The target was a thymidylate synthase from Phyllobacteriaceae, or possibly a single domain of it. The site was formed mainly by β-strands bearing aromatic and aliphatic side chains alongside several acidic ones, together with nearby loop and helical residues.

Target sequence: MQQRVYAVASKDIVFESFDGEAVVLDLSSGKYFGFSDSGSRVWQALSSGVATEALVGAAAGAAKTSLADLESFVARLLDFGLLAPAETPAQPLSGELSAALAASNEPLKVDVHDDLADLIIVDPIHEVEEPLGWPAVKQA

The binder was a nanobody of 116 residues, which started as: QLQLVESGGGLVQAGGSMRLSCAASGRLIFYSVTWHRQAPGKQRELVAVIDIMGAAYDDSVKGRFTISRDNTKNTVYLQMNSLKVEDTAVYYCAAIRIINRRHEYWGQGTQVTVSS

The predicted pose of the binder on its target:
């Protein structure tokens, strides 16, 4: 029926995957975004031109890929300015992404991070680990 | 696996300037990148940090040092001006992923020596 296709919103939106986990950066705002496992897979599909409707029922368990859940997730991505509607032909959902979504057991989730202080403040929870046990460089 | 290589160190007169480079094998924009230094007989200390949200400095270098990033060269710089003898140290760059904050990577270090 309807096939809603999106694209990455601008050149300022860059992303990478680390062990299947998507990380999205907005260079214009200095914000970055993390995803649940299912959120990472849906991001990869949508950003590559897979229609929202093609993802319905793709994930098992608590991942919840009903049309309503997908529409809510997409609405958040649009509100964050990460995606924009596109008029390009829909791309097929790859077997690899389909299998990854089927194996996922997390709800669709995206989180925003926008506070530099969390990155440079040393405390027991967010401390950058000092290199204990690594070779120290000695002054000659 | 991210690899970091520092360069640009050497001998400089007090009051002089020097620019250090930290070249990476991966896209540094996805990391919080730091400069540290270790002077003889002292513990390693954080000097400056940069990520997509901005930069910050230790009070001892504010107004003299500037951290910057060149995304096209995948390189972070430390511009050091008005150098003092007490800035003498081995300087290291380090990177930690912005998200999850796991997998900390370090360079080998570059020596900076400030003579009077």
């Amino acid at each position: 029926m309807q096939q809603r296709v999106y694209a990455v919103a601008s050149k300022d939106i860059v992303f990478e995957s680390f062990d299947g986990e998507a990380v999205v950066l907005d260079l214009s705002s200095g914000k970055y975004f993390g995803f649940s496992d299912s959120g990472s897979r849906v991001w990869q599909a949508l950003s590559s031109g897979v229609a929202t409707e093609a993802l319905v029922g793709a994930a098992a368990g608590a991942a919840k890929t009903s049309l309503a859940d997908l529409e809510s997730f997409v609405a958040r991505l649009l509100d964050f300015g990460l995606l924009a509607p596109a008029e390009t032909p829909a791309q097929p959902l790859s077997g690899e992404l389909s299998a990854a979504l089927a194996a996922s057991n997390e709800p669709l989730k995206v989180d925003v991070h926008d506070d530099l202080a969390d990155l440079i403040i040393v405390d027991p929870i967010h401390e950058v680990e000092e290199p204990l046990g690594w070779p120290a460089v000695k002054q000659a | 696996q991210l690899q970091l290589v520092e360069s640009g160190g050497g001998l400089v007169q007090a009051g002089g300037s020097m620019r250090l480079s930290c070249a990476a094998s991966g896209r540094l924009i996805f990391y919080s990148v730091t400069w540290h230094r270790q002077a003889p007989g002292k513990q390693r200390e954080l000097v400056a940090v940069i990520d997509i949200m901005g930069a910050a400095y230790d009070d001892s270098v504010k107004g003299r040092f500037t951290i910057s990033r060149d995304n096209t060269k995948n390189t972070v710089y430390l511009q050091m001006n008005s150098l003092k003898v007490e800035d003498t140290a081995v300087y290291y760059c380090a990177a930690i992923r912005i998200i999850n904050r796991r997998h900390e990577y370090w360079g080998q270090g570059t020596q900076v020596t400030v003579s009077s």

Residues were numbered sequentially along each chain, without an antibody numbering scheme. All structures and outcomes were computed, and none was tested by experiment. At each step, one or more replacements were made in the baseline, the best design up to that point, and the variant was compared with it.

The first step, I99F, changed a CDR3 isoleucine that lay against target Val23 and Tyr32. Given this replacement, the binder was predicted to bind about as well as before. The ring also reached target Phe33, Gly34 and His113, and binder Arg97 paired with target Glu21, but binder Met53 and Asn100 gave up contacts. Gains and losses may have cancelled, and the isoleucine stayed.

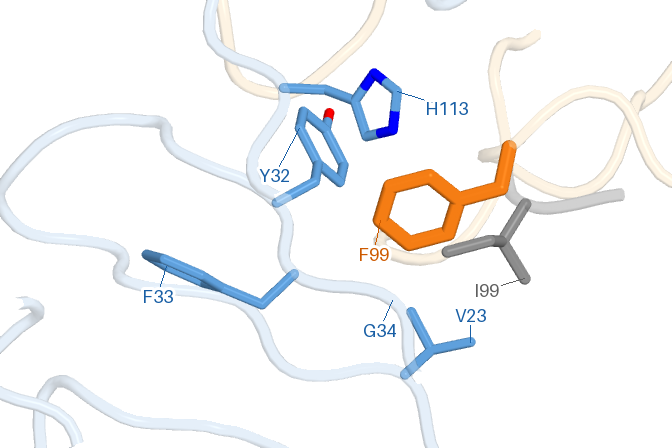
I99F beside target Val23, Tyr32, Phe33 and His113, with the old side chain in gray, the new one in orange and target residues in blue. In every panel, a dashed line is a polar contact in that particular model; the description keeps to bonds found in a majority of the models.

In CDR1, I29L altered a residue resting on target Leu25 and Leu27. The change seemed to do nothing for predicted binding and was not kept. Leucine met the same partners, suggesting that either isomer could cover this hydrophobic patch.

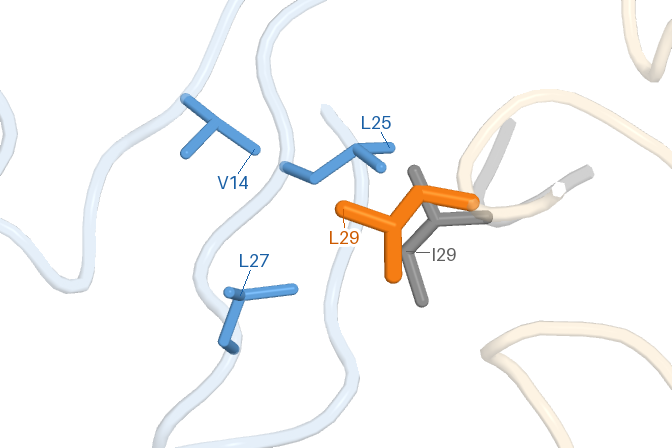
I29L with target Val14, Leu25 and Leu27.

E104K reversed the charge of a CDR3 residue that only grazed target Val128 and Glu129. The model suggested that affinity remained about where it was, so the baseline stood. Lysine found no lasting partner, which probably explained why the acidic residues nearby offered no advantage.

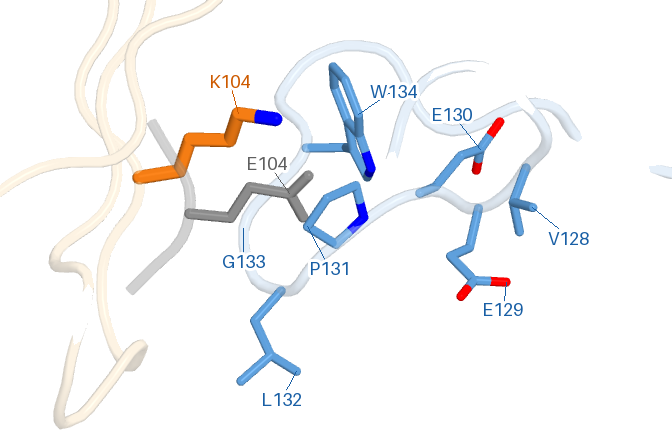
E104K near the target stretch from Val128 to Trp134.

R27Y replaced the CDR1 arginine that formed a salt bridge with target Glu16. With tyrosine there, the binder was expected to bind far worse, and arginine was retained. The variant could not be placed reliably on the target. Since a neutral phenol cannot supply an ion pair, loss of the salt bridge was a plausible cause.

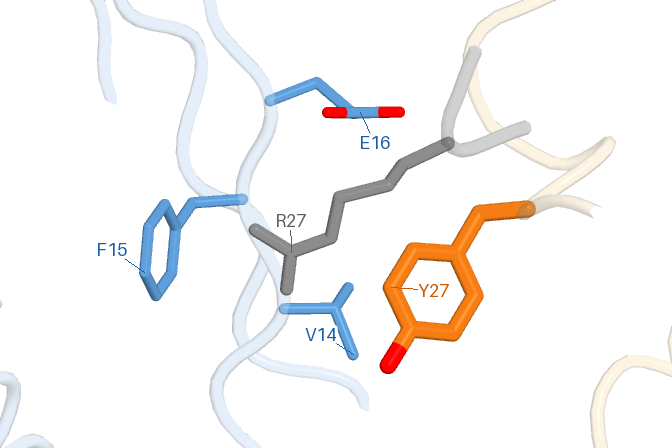
R27Y with target Val14, Phe15 and Glu16.

I52P+M53Q changed neighbouring CDR2 residues: Ile52 touched target Leu25, Gly30 and Tyr32, while Met53 lay along target Asp114, Asp115, Leu116 and Leu119. The pair appeared to make little difference to predicted binding and was set aside. Proline kept only Leu25, glutamine hydrogen-bonded to the Gly30 backbone, and binder Phe30 came away from target Leu25. A polar gain might have offset poorer packing, but this step alone could not separate the two.

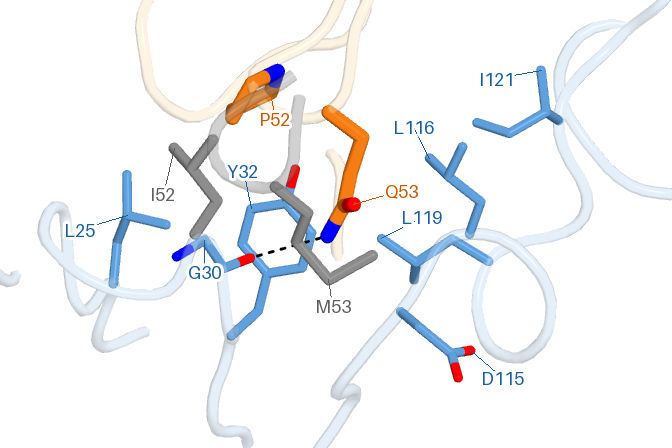
I52P+M53Q among target Leu25, Gly30, Tyr32, Asp115 and Leu116.

I98F enlarged a CDR3 residue that leaned on target Tyr32. Modelled affinity stayed at about the same level, and the baseline was unchanged. The binder adopted a different pose, with the ring against target Leu116, Leu119 and Ile120, apparently trading one hydrophobic arrangement for another of similar worth.

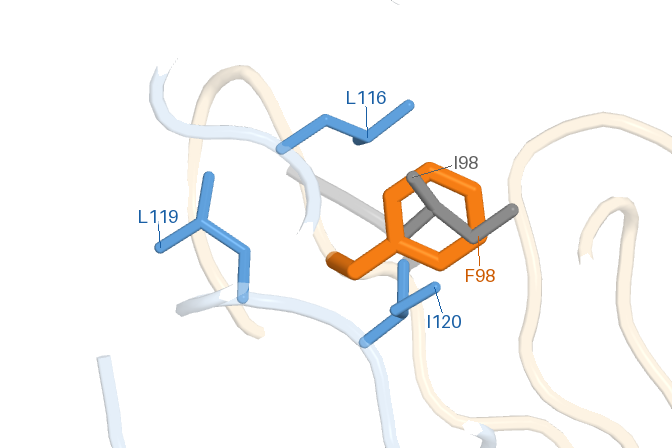
I98F with target Leu116, Leu119 and Ile120, the old binder superimposed on the new pose.

F30L replaced the CDR1 phenylalanine seated among target Val14, Phe15, Glu16, Phe18, Val23 and Leu25. Given leucine, the binder was predicted to bind worse, and the variant was dropped. No dependable pose emerged, though the smaller side chain presumably covered less of this broad strand surface than the flat ring had.

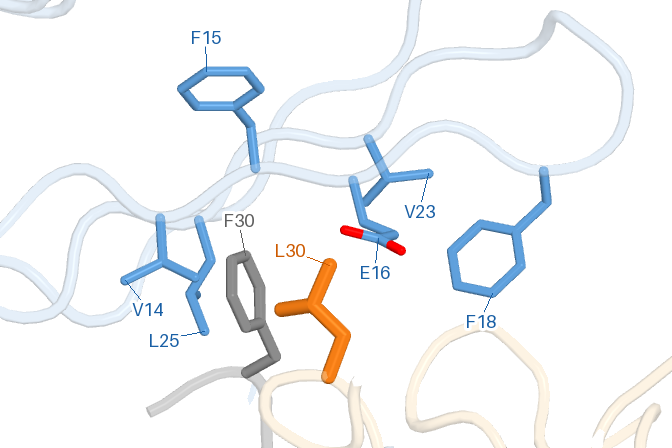
F30L amid target Val14, Phe15, Glu16, Phe18, Val23 and Leu25.

F30V put valine in place of the same ring on the target strands. This change seemed to hurt predicted binding greatly and was also rejected. The complex was again too uncertain for contacts to be read, but a short, β-branched side chain would probably reach even less of the patch.

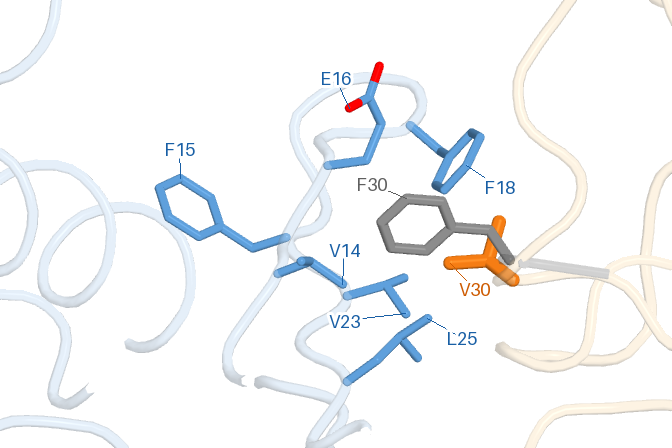
F30V laid onto the earlier design's pose, with target Val14, Phe18, Val23 and Leu25.

F30L+A55V combined leucine at that position with a replacement of CDR2 Ala55, which just brushed target Leu116. The model put affinity far below that of the baseline, which was retained. No reliable pose was obtained. The fall exceeded that for F30L alone, so Val55 may have added a penalty, although no contacts were available to explain it.

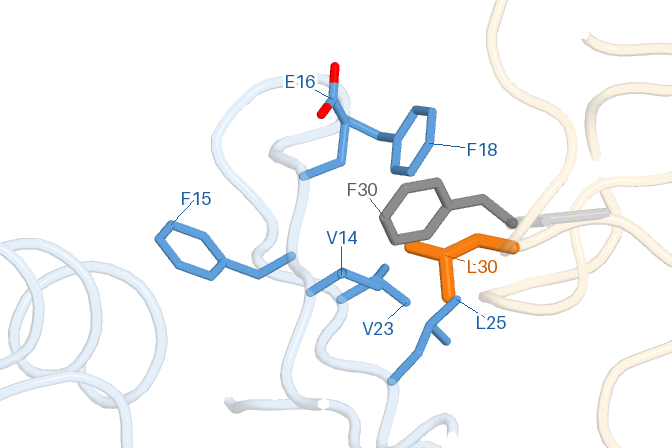
F30L from the double variant, laid onto the earlier design's pose beside target Val14, Phe18, Val23 and Leu25.

M53Q was next made alone, replacing the methionine beside target Asp114, Asp115, Leu116 and Leu119. With glutamine, the binder was predicted to bind better, and this variant became the baseline. The amide hydrogen-bonded to the backbones of target Gly30 and Leu116, and binder Ile99 reached target His113. Accessible backbone groups probably suited an amide better than a thioether. The result also implied that proline had masked this benefit in the earlier pair.

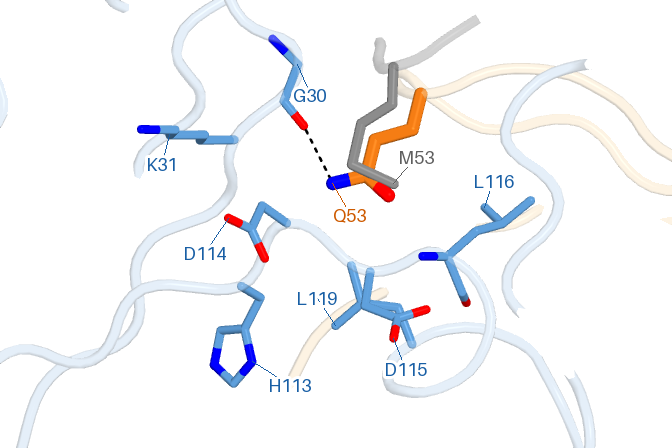
M53Q with target Gly30, Asp114, Asp115, Leu116 and Leu119.

On this baseline, F30Y added a hydroxyl to the binder ring that spanned the target patch around Phe18, Val23 and Leu25. The change appeared to weaken predicted binding and was not adopted. Tyrosine hydrogen-bonded to the target Phe15 backbone but left Leu25, while binder Arg27 lost its salt bridge and binder Ile29 parted from target Leu27. Accommodating the hydroxyl seemed to cost CDR1 more than the new bond returned.

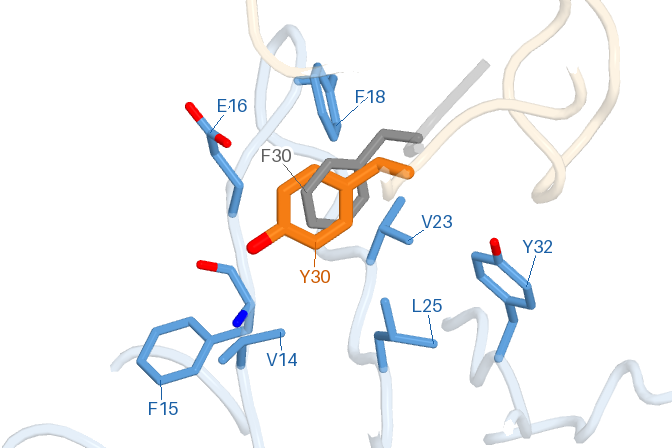
F30Y with target Phe15, Glu16, Phe18, Val23 and Leu25.

F30L was then repeated with Gln53 present, removing the ring from the same strand contacts. The model suggested a much lower affinity, and phenylalanine stayed. Leucine touched target Val14, Phe15, Glu16 and Leu25 but missed Phe18 and Val23. The binder also lost the Arg27 salt bridge and some CDR2 packing, so the ring probably helped to position other parts of the interface.

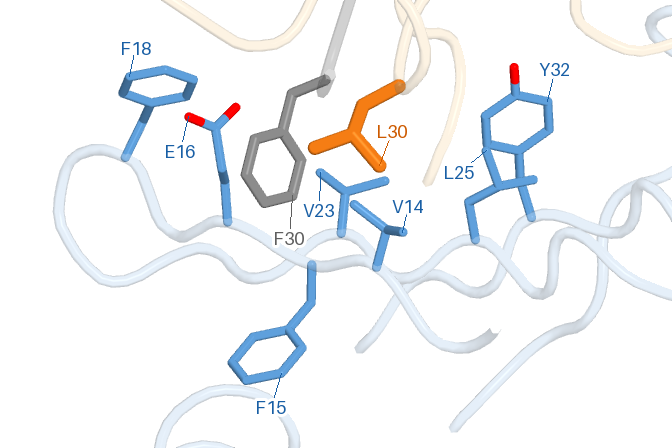
F30L with target Val14, Glu16, Phe18, Val23, Leu25 and Tyr32.

I98L moved the branch point of the CDR3 side chain that rested on target Tyr32. Given this replacement, the binder was expected to bind better, and it was carried forward with M53Q. Leucine still lay on Tyr32, and binder Ile99 now touched target Gly34. The contacts explained little, although removing the β-branch may have let the loop settle more comfortably.

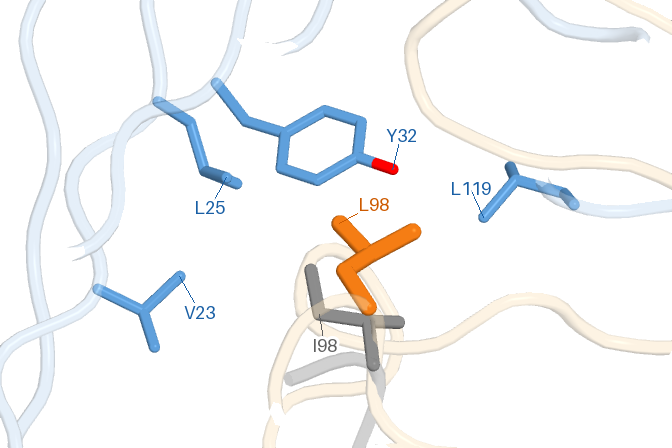
I98L with target Val23, Leu25, Tyr32 and Leu119.

A55T altered the CDR2 alanine, which by then had no persistent contact with the target. The change seemed to leave predicted binding much as it was and was not kept. Threonine likewise found no partner, and binder Gln53 lost its packing against target Gly30 and Leu116 at no evident cost.

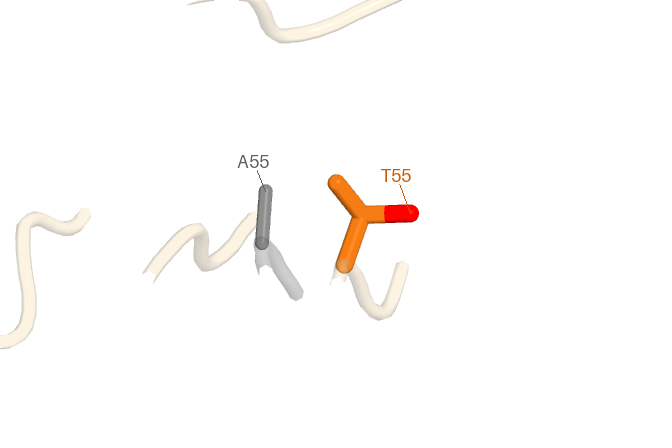
A55T, with no target residue near enough to be drawn.

S32V+I99L replaced CDR1 Ser32, in marginal contact with target Leu119, and CDR3 Ile99, which met target Val23, Tyr32, Gly34 and His113. The model indicated higher affinity than before, and both replacements entered the baseline. Binder Val32 made no stable target contact, Leu99 kept all its partners except Gly34, and Arg97 formed a salt bridge with target Glu21. That bridge may have contributed, but it had also appeared with I99F without a net gain. Neither replacement was tested alone, so neither could take the credit.

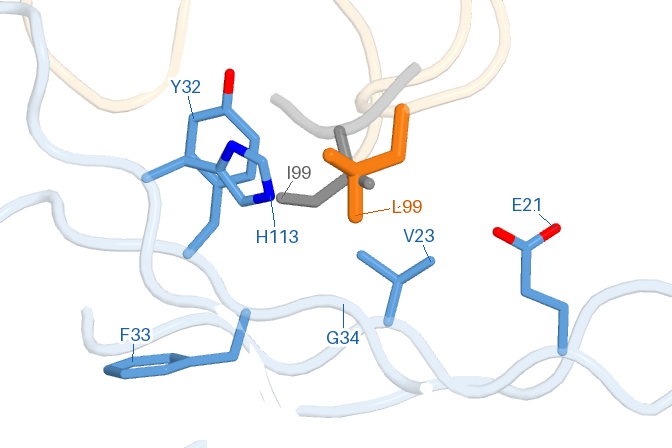
I99L with target Glu21, Val23, Tyr32, Gly34 and His113.

A55R introduced a long, charged side chain where binder Ala55 still had no steady partner. With arginine, the binder was predicted to bind worse, so alanine remained. Arginine only skimmed target Leu116, while binder Phe30, Val49 and Ile52 lost contact with target Leu25, Trp134 and Gly30, respectively. Its bulk may have shifted the binder without providing anything in return.

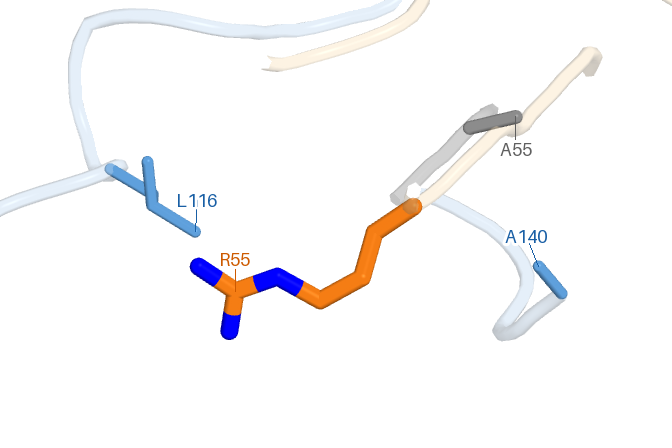
A55R near target Leu116 and Ala140, the old binder superimposed on the new pose.

I52P+A56G changed binder Ile52, which lay against target Leu25, Gly30 and Tyr32, and binder Ala56, which had no consistent target contact. The pair seemed to hurt predicted binding and was discarded. Proline no longer reached Tyr32, glycine gained no partner, and binder Phe30 lost target Leu25. Thinner hydrophobic packing was a likely cause, though added flexibility from glycine could not be excluded.

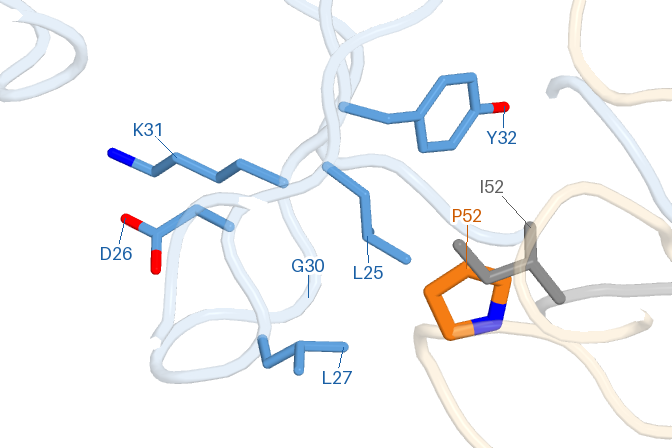
I52P from the double variant, with target Leu25, Gly30 and Tyr32.

I52P alone replaced the same isoleucine against target Leu25, Gly30 and Tyr32. Computed affinity was lower than for the baseline, which was kept. Proline again missed Tyr32, and binder Phe30 and Val49 separated from target Leu25 and Trp134, respectively. Glycine was therefore unnecessary for the decline. Every Pro52 variant lost both the reach to Tyr32 and the contact of Phe30 with Leu25, suggesting that the compact, rigid residue also disturbed adjacent packing.

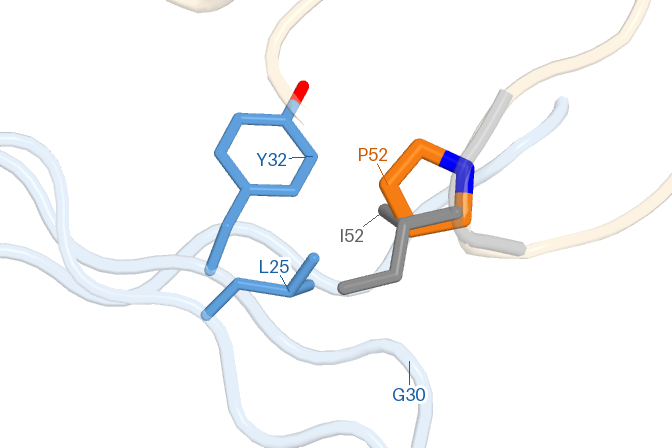
I52P with target Leu25, Gly30 and Tyr32, the old binder superimposed on the new pose.

The best design overall thus carried S32V+M53Q+I98L+I99L. It was predicted to bind far better than the starting design, with moderate confidence in the modelled interface.

Final sequence: QLQLVESGGGLVQAGGSMRLSCAASGRLIFYVVTWHRQAPGKQRELVAVIDIQGAAYDDSVKGRFTISRDNTKNTVYLQMNSLKVEDTAVYYCAAIRLLNRRHEYWGQGTQVTVSS

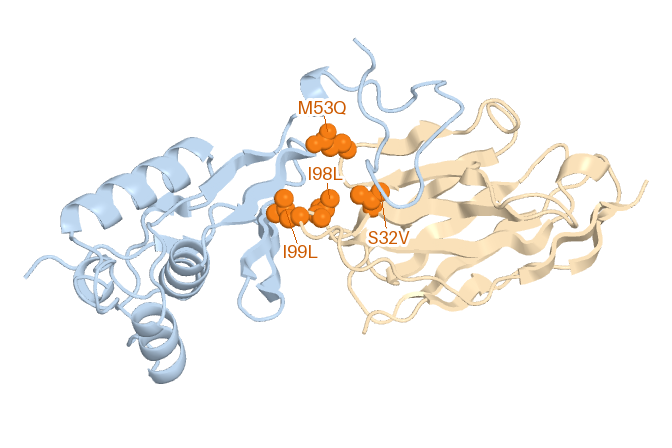
The whole final complex, with the target in pale blue, the binder in pale orange and the side chains that differ from the start as orange spheres.

Taken together, the predictions favored a binder that covered the hydrophobic face of the target strands and paired with the polar groups around it. In CDR1, they called for phenylalanine at position 30, reaching target Phe18, Val23 and Leu25 together, and for arginine at 27 opposite target Glu16, with either isoleucine or leucine at 29. In CDR2, they favored isoleucine at 52, spanning target Leu25 and Tyr32, and a glutamine amide at 53 for the backbone of target Gly30. In CDR3, the preferred arrangement placed Arg97 against target Glu21, Leu98 on target Tyr32, and Leu99 on target Val23, Tyr32 and His113, the last supported only in combination with binder Val32. Binder Leu46 and Val49 added nonpolar contacts at target Trp134 but were never varied.

The predictions argued against a smaller aliphatic residue or an added hydroxyl at binder position 30, tyrosine at 27, proline at 52 and arginine at 55. Phenylalanine at 98 or 99 and a charge reversal at 104 brought no predicted benefit. New contacts tended to be favored only when the existing interactions of binder Arg27, Phe30 and Ile52 were preserved.